Mutating a nanobody against a Legionella winged helix-turn-helix protein

The target is a winged helix-turn-helix domain-containing protein from Legionella.

Target sequence: MKKKNSPDSLGNPPKNSQGYSNLKPNQRARILKAFKINPRLSTFTLRKMGIVSPAPRIGELREFHEIDTEWTDEADENGVMHHIALYVYYGKKSDLEGN

Starting nanobody, numbered sequentially along the chain: EVQLVESGGGLVQAGGSLRLSCAASGFTVSDDVMYWYRQAPGKEREWVAAIRPNGRTNYADSVKGRFTISRDNSKNTVYLQMNSLKPEDTAVYYCNVLYKLSPSYTVDYWGQGTQVTVSS

The two are predicted to dock like this:
Amino acid sequence: MKKKNSPDSLGNPPKNSQGYSNLKPNQRARILKAFKINPRLSTFTLRKMGIVSPAPRIGELREFHEIDTEWTDEADENGVMHHIALYVYYGKKSDLEGN
Amino acid sequence: EVQLVESGGGLVQAGGSLRLSCAASGFTVSDDVMYWYRQAPGKEREWVAAIRPNGRTNYADSVKGRFTISRDNSKNTVYLQMNSLKPEDTAVYYCNVLYKLSPSYTVDYWGQGTQVTVSS
């Protein structure tokens, strides 16, 4: 039986579970909600939120939302630097094309 | 070298107004996305506003309708006009650029911040 590593002390608040399953529509809704608070979410941030495969979910959101992918360096929980995707949110495509 | 210097913070009564300035050097403010963030004591830094190279703007829900981000390209400066200020707006305000060093490499630069204090 595999034991979990207890110390996830990187200051993470408890994840918002809301009692919902981790289905793809729920994951997409959580990503959009997070973008309203912070328009820039890295692959590491999304994984900490329980989004195991961020790139496919972002790809799905791009159908109706303007999201750029940038590349940046970010330290993991052990301080090791990685060159990772940073997703930058600009809004719904309909809002940007209105008027 | 990229540098961002905020100014214009201060003490203001609730309902009042302030305009923050972010003077940039080492890049052109219209080439990259410029941001305002803020951090209240004991809280995480939070996004406030953004302005894109094409001039489009976005705001956090908590400031929408009260705050306006703008820029003056001739002065290489970004502004945050803050109206109808509330005590909850009390924070250190930071200017930020998501600077594209190359097509495949983007780096954050932050200013040192300017304190805004809104008294009731």

Every structure and every verdict on binding here comes from computation rather than measurement.

Round 1. We begin with R52E+S104Y in the binder. R52, in CDR2, forms a salt bridge with target E66 and rests against target Y90, while the backbone of S104, in CDR3, hydrogen-bonds to target H83. Versus the starting design, this variant is probably an equally good binder, and we keep the original. E52 still meets Y90, although it now faces a like charge, and Y104 retains the backbone bond. The salt bridge may be dispensable, unless the two mutations offset each other.

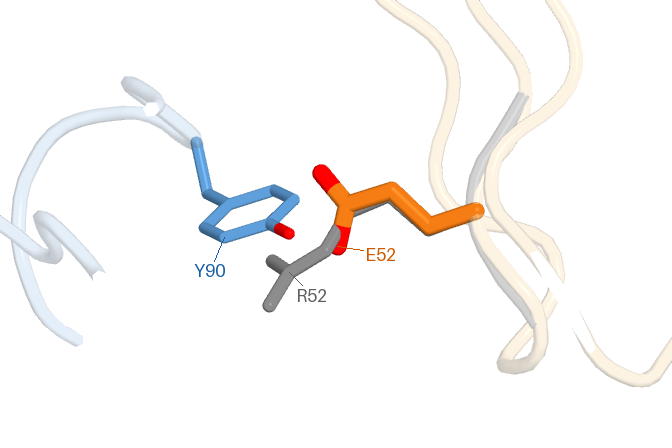
R52E beside target Y90, with the old binder laid onto the new pose, the old side chain gray, the new one orange and the target blue. In every panel, a dashed line is a polar contact in that particular model; the text counts only contacts that most of the models share.

Round 2. Next comes Y35N+Y105K. The binder's Y35, in CDR1, lies against target P39 and R40. Its Y105, in CDR3, touches target D73 and H83 and hydrogen-bonds to the former. Carrying these mutations, the binder is predicted to be impaired. K105 makes a salt bridge with D73, but N35 only grazes R40. The new charge pair apparently cannot replace two aromatic surfaces.

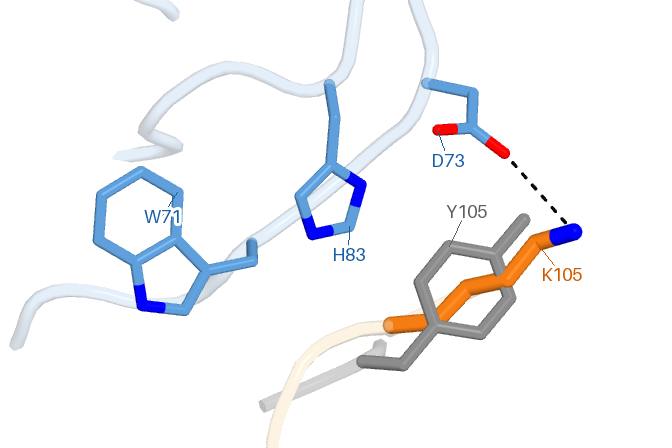
Y105K with target W71, D73 and H83.

Round 3. Y35E+Y105R replaces the same tyrosines, one on target P39 and R40, the other on target D73 and H83. This variant is computed to be a much weaker binder than the best design so far. No reliable pose emerges, so we cannot read its contacts. Each new charge complements a target neighbour on paper, which suggests that charge matching alone is insufficient.

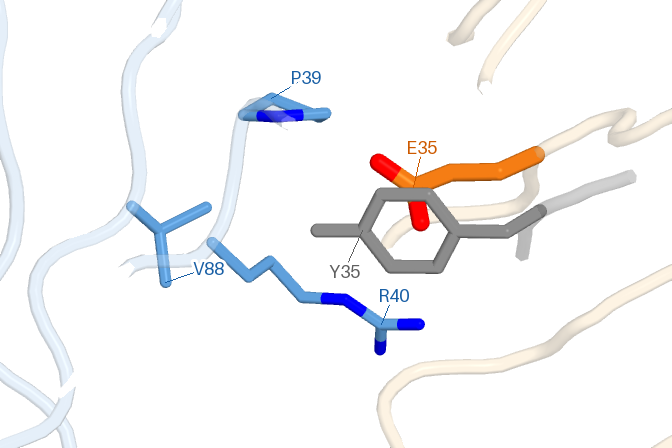
Y35E with target P39, R40 and V88.

Round 4. V33Y+L98P changes a CDR1 valine that touches target Y90 and a CDR3 leucine that touches target R40 and L86. Predicted binding under this pair is severely impaired, and the binder's placement is uncertain. Tyrosine may crowd the valine's site, or proline may distort the base of CDR3.

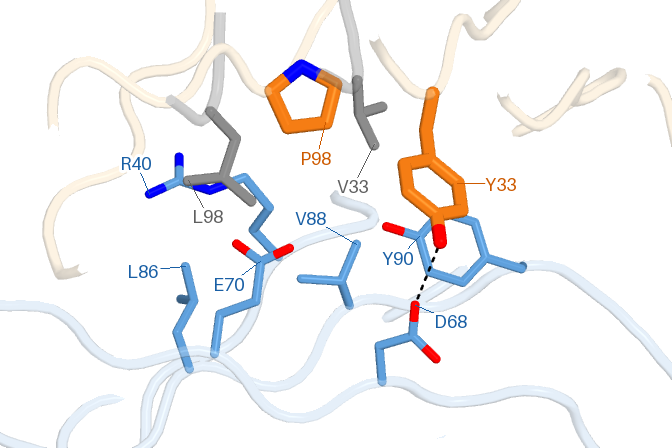
V33Y+L98P among target residues including R40, L86 and Y90.

Round 5. Now consider R56I+Y105R. The binder's R56, in CDR2, leans on target L96 and hydrogen-bonds to its backbone, while Y105 sits on target D73 and H83. Following these mutations, modelled binding is reduced. I56 keeps the packing without the bond, and R105 pairs with D73. Elsewhere, binder R52 gains a salt bridge to target D68, and binder T106 a bond to the backbone of target W71. However, binder Y35 loses its packing on target P39, as do Y37 and L98 on target R40, and those losses may outweigh the polar gains.

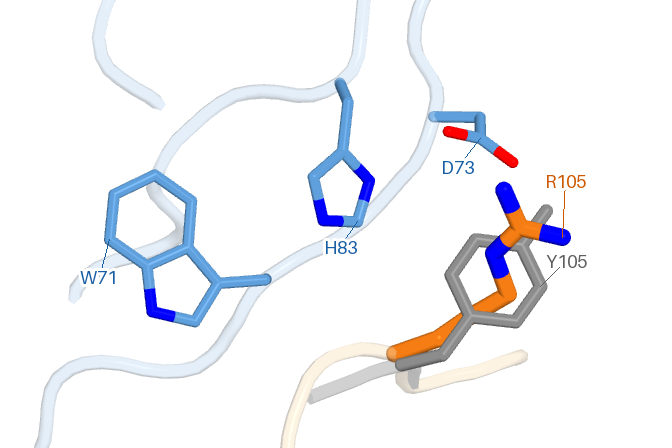
Y105R with target W71, D73 and H83.

Round 6. S104M+T106K alters CDR3, where the S104 backbone bonds to target H83. T106 touches and hydrogen-bonds to target E70, and its backbone bonds to target T72 and the backbone of target W71. Versus the best design so far, the variant is probably the weaker binder. M104 loses the H83 bond and merely brushes W71. K106 forms a salt bridge with E70, but binder K100 loses its own, and binder Y37 no longer packs against target R40. The lysine seems only to displace an existing partner.

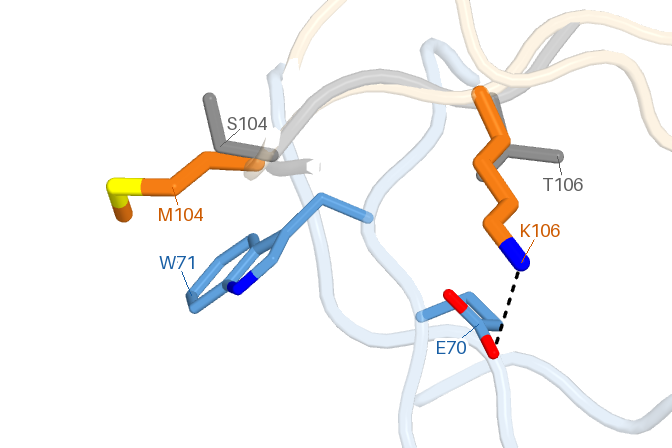
S104M+T106K with target E70 and W71.

Round 7. R52W+D108Q changes two salt-bridging residues: R52 pairs with target E66, and D108, in CDR3, with target R40. The variant is expected to be a far weaker binder, and it has no dependable pose. Since position 52 tolerates a charge reversal in round 1, suspicion falls on the missing aspartate or the tryptophan's bulk.

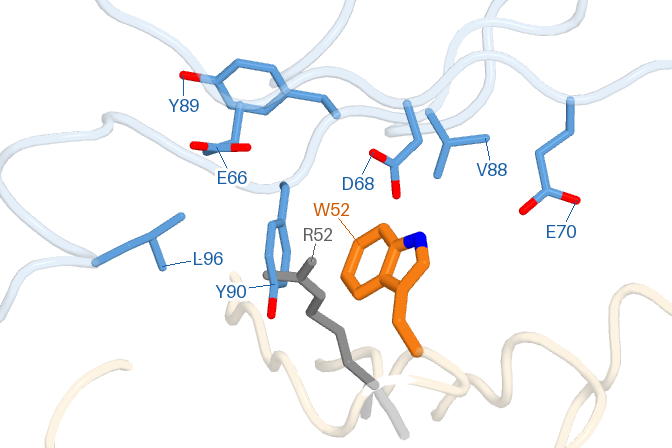
R52W among target residues including E66, D68 and Y90.

Round 8. In R52M+L98F, we exchange the arginine on target E66 and Y90 and the leucine on target R40 and L86. Binding is predicted to be impaired. M52 keeps only Y90, F98 extends its reach to target E70, T72 and V88, and binder R56 gains a bond to the backbone of target D95. Yet binder Y37 loses its packing against R40, so the larger ring may disturb that arginine's surroundings.

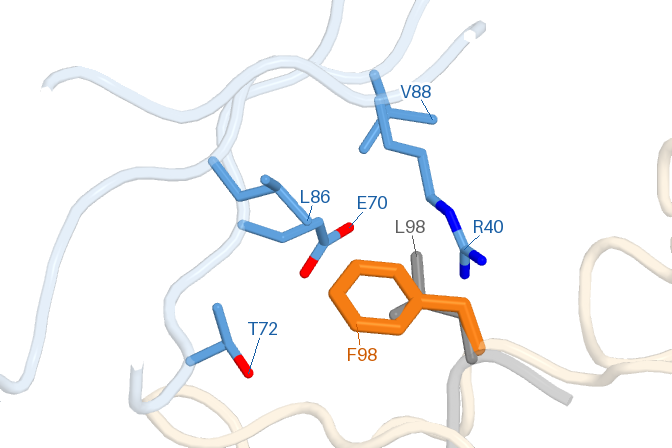
L98F with target R40, E70, T72, L86 and V88.

Round 9. N58D+T106Y replaces a CDR2 asparagine bonded to the backbone of target Y90, and the threonine alongside target E70 to T72. Following this change, computed binding is sharply reduced. We have no trustworthy pose, but aspartate lacks asparagine's hydrogen-bond donor, and tyrosine may be too large beside the target strand.

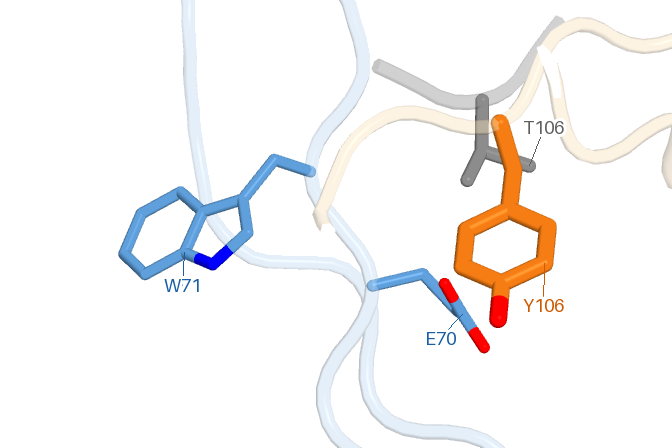
T106Y with target E70 and W71, the variant laid onto the earlier design's pose.

Round 10. Y35F+D108H alters two partners of target R40, the tyrosine that lies against it and the aspartate that balances its charge. Versus the best design so far, this is probably a much weaker binder. Its position on the target is unresolved. Because phenylalanine preserves the ring, the lost acid is a plausible cause, although the tyrosine hydroxyl could matter too.

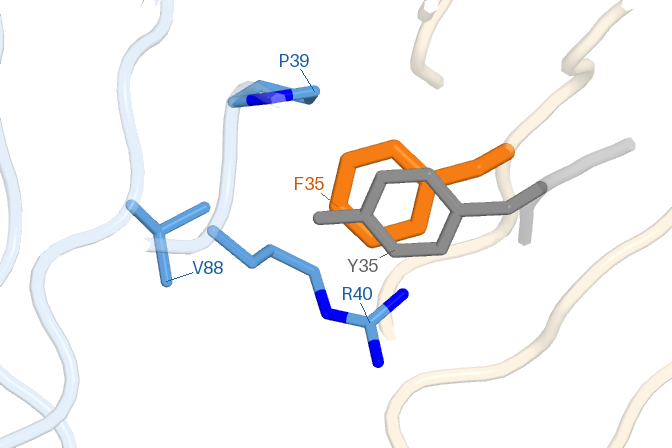
Y35F with target P39, R40 and V88.

Round 11. R56W+T106W puts tryptophans where arginine contacts target L96 and threonine contacts target E70 to T72. Carrying both, the binder is greatly impaired in predicted binding and cannot be placed with confidence. As in round 9, a large ring at 106 might obstruct the backbone pairing.

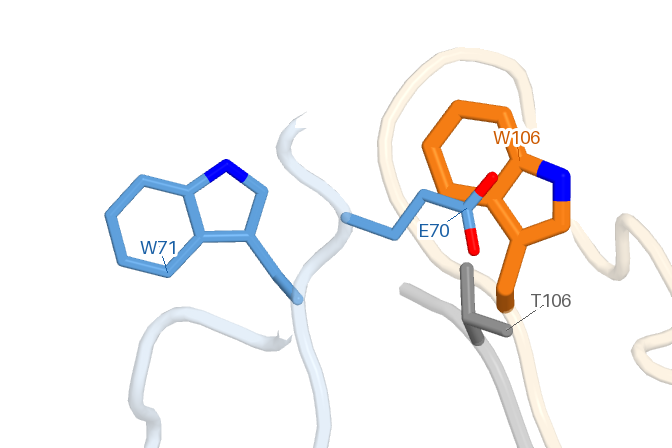
T106W with target E70 and W71.

Round 12. Y35I+Y105F returns to the tyrosines on target P39 and R40 and on target D73 and H83. This variant is modelled as a far weaker binder, with no convincing pose. The mutation at 105 removes only a hydroxyl, so losing the ring at 35 looks the likelier cause, though neither is tested alone.

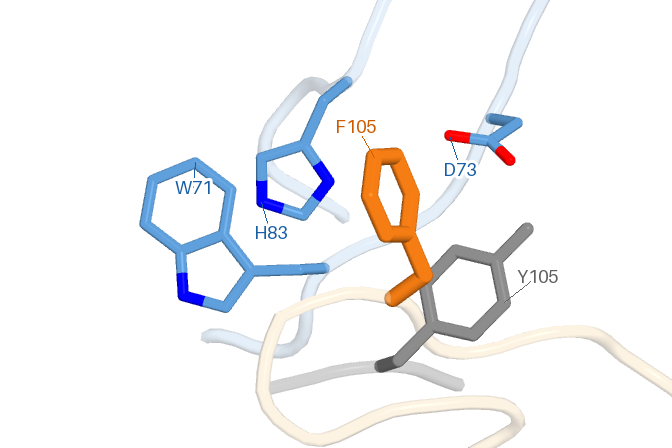
Y105F with target W71, D73 and H83.

Round 13. Y105I+T106L changes neighbours that hydrogen-bond to target D73 and E70, respectively. Binding under these mutations is expected to suffer. I105 scarcely reaches target T72, and L106 touches target E70 and L86 but loses the backbone bonds. The pose shifts: the binder's framework W47 gains contacts with target K36 and Y90, while its Y37 leaves target R40 for P39. Losing the backbone pairing may let the binder slide.

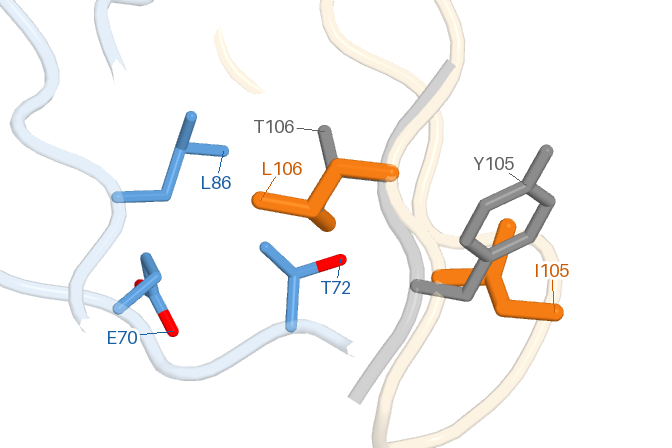
Y105I+T106L with target E70, T72 and L86, the old binder laid onto the new pose.

Round 14. R56K+D108Y replaces the arginine on target L96 and the aspartate paired with target R40. Following these mutations, predicted binding falls steeply, and the geometry is uncertain. Lysine conserves the charge at 56, so this result, with rounds 7 and 10, suggests that the acid at 108 matters.

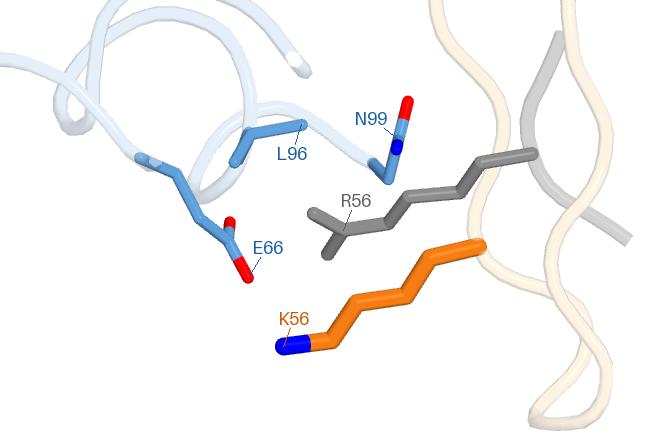
R56K with target E66, L96 and N99.

Round 15. Y105H+T106V revisits the tyrosine on target D73 and H83 and the threonine along target E70 to T72. Versus the best design so far, this variant is probably the stronger binder, and we carry both mutations forward. H105 rests on T72. V106 gives up the hydrogen bond to E70 but keeps the packing and the backbone bonds. Valine has threonine's size and branching and suits strands, which may explain its fit, but we cannot divide the credit.

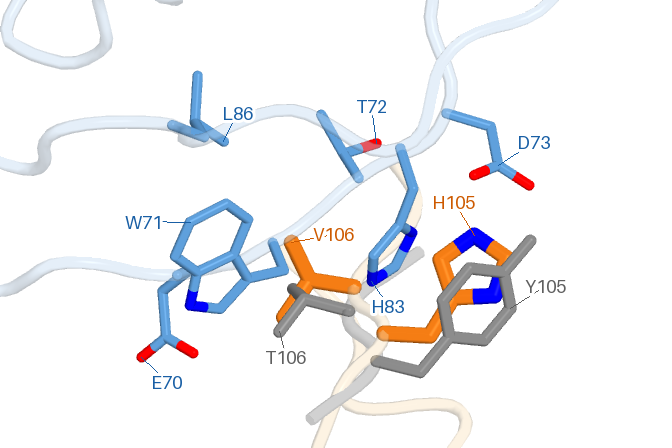
Y105H+T106V with target E70, W71, T72, D73, H83 and L86.

Round 16. On this new background comes Y35L+N58I. Binder Y35 lies on target P39 and R40, and N58 touches target Y90 and bonds to its backbone. Carrying the pair, the binder is predicted to be severely impaired. L35 only skims its partners, I58 keeps the packing without the bond, and binder Y37 loses its packing against R40. Leucine seems a poor substitute for the flat ring, and the lost bond may add to the cost.

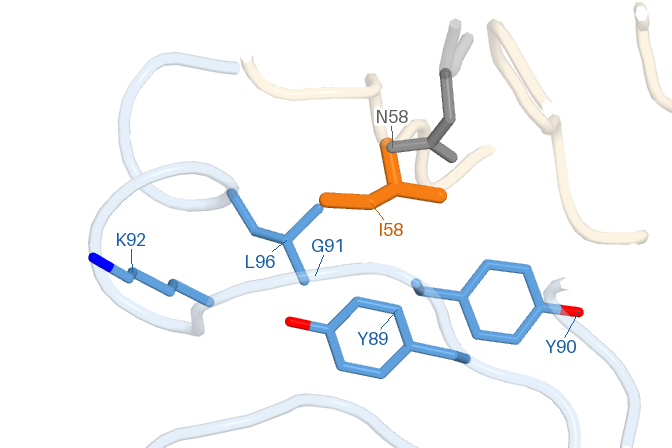
N58I among target residues including Y89, Y90 and G91.

Round 17. V33F+L98V enlarges the residue on target Y90 and shortens the one on target R40 and L86. This variant is computed to be a much weaker binder than the best design so far. Without a credible pose, we can only suspect crowding at 33 or a gap at 98.

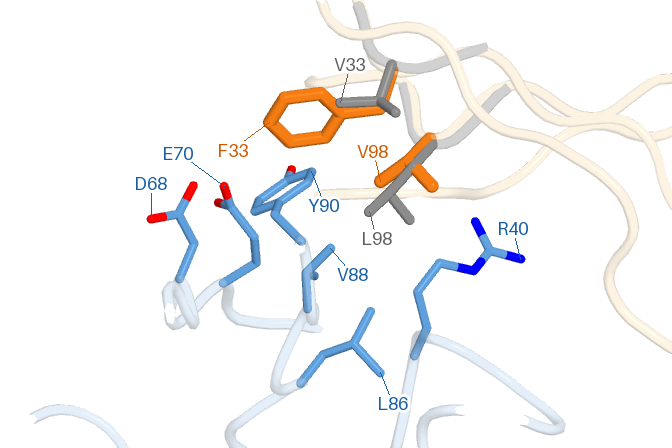
V33F+L98V near target R40, L86 and Y90, the variant laid onto the earlier design's pose.

Round 18. V33F+V106E replaces two valines, one against target Y90 and one against target E70. Modelled binding is greatly impaired, and no clear pose results. Glutamate could be repelled by E70, but V33F, shared with round 17, might account for the loss by itself.

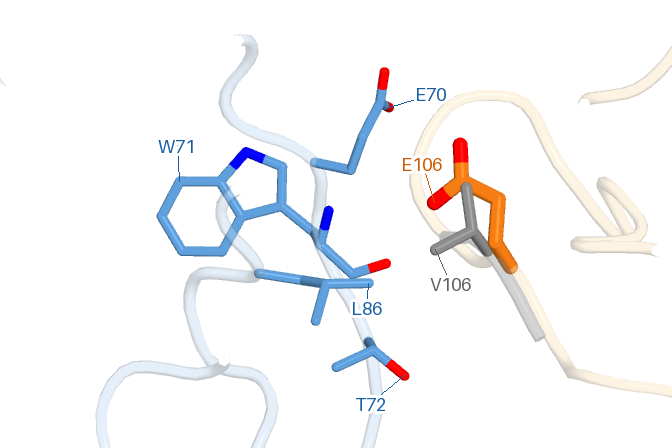
V106E with target E70, W71, T72 and L86.

Round 19. N58R+S104E changes the asparagine on target Y90 and the serine whose backbone bonds to target H83. Following these mutations, predicted binding is greatly enhanced, and we keep both. R58 hydrogen-bonds to the backbone of target F35 and lies against target Y89, while E104 preserves the H83 bond. Arginine's longer reach is an appealing explanation, although glutamate may contribute as well.

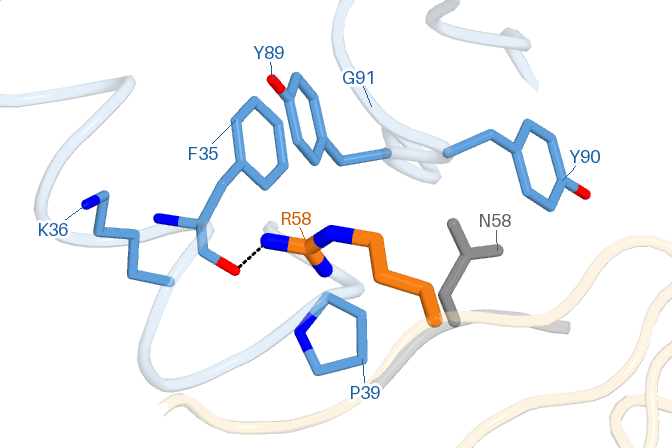
N58R among target residues including F35, Y89 and Y90.

The best design overall carries N58R+S104E+Y105H+T106V. It has a confidently modelled interface and is predicted to bind far better than the start.

Final sequence: EVQLVESGGGLVQAGGSLRLSCAASGFTVSDDVMYWYRQAPGKEREWVAAIRPNGRTRYADSVKGRFTISRDNSKNTVYLQMNSLKPEDTAVYYCNVLYKLSPEHVVDYWGQGTQVTVSS

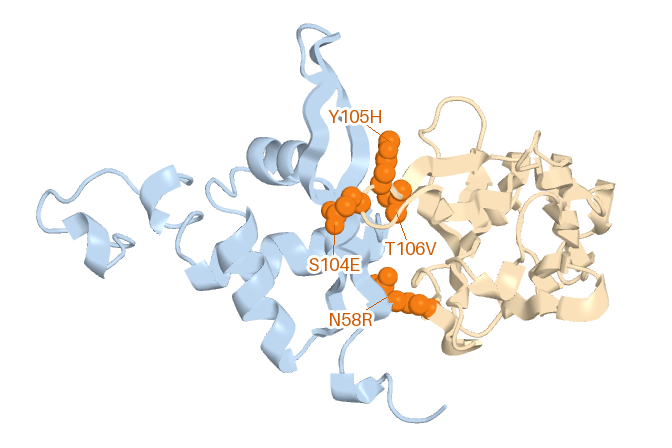
The final complex, with the target pale blue, the binder pale orange and side chains that differ from the start as orange spheres.

So what does this target want? Because the mutations all come in pairs, lessons about single positions are inferences. Above all, the predictions favor a binder that surrounds target R40, with tyrosines at 35 and 37, leucine at 98, a hydrogen bond from N96 and an acid at 108. Next door, binder Y35 and W47 cover target P39. Every variant that changes 35, 98 or 108 fares worse.

Along target E70 to T72, the predictions favor backbone pairing through a small, beta-branched residue at 106, with binder K100 supplying the salt bridge. Position 104 bonds through its backbone and accommodates serine, tyrosine or glutamate. Histidine is acceptable at 105, though it makes no notable contact in the final complex.

Around target Y89 and Y90, they favor a compact valine at 33 and a long hydrogen-bond donor, arginine, at 58. Binder R56 ends up bonded to the backbone of target D95, E97 and G98, whereas the charge at 52 appears negotiable. The things to avoid are aromatic rings at 33, larger or charged residues at 106, and new salt bridges bought at the expense of the packing around target R40.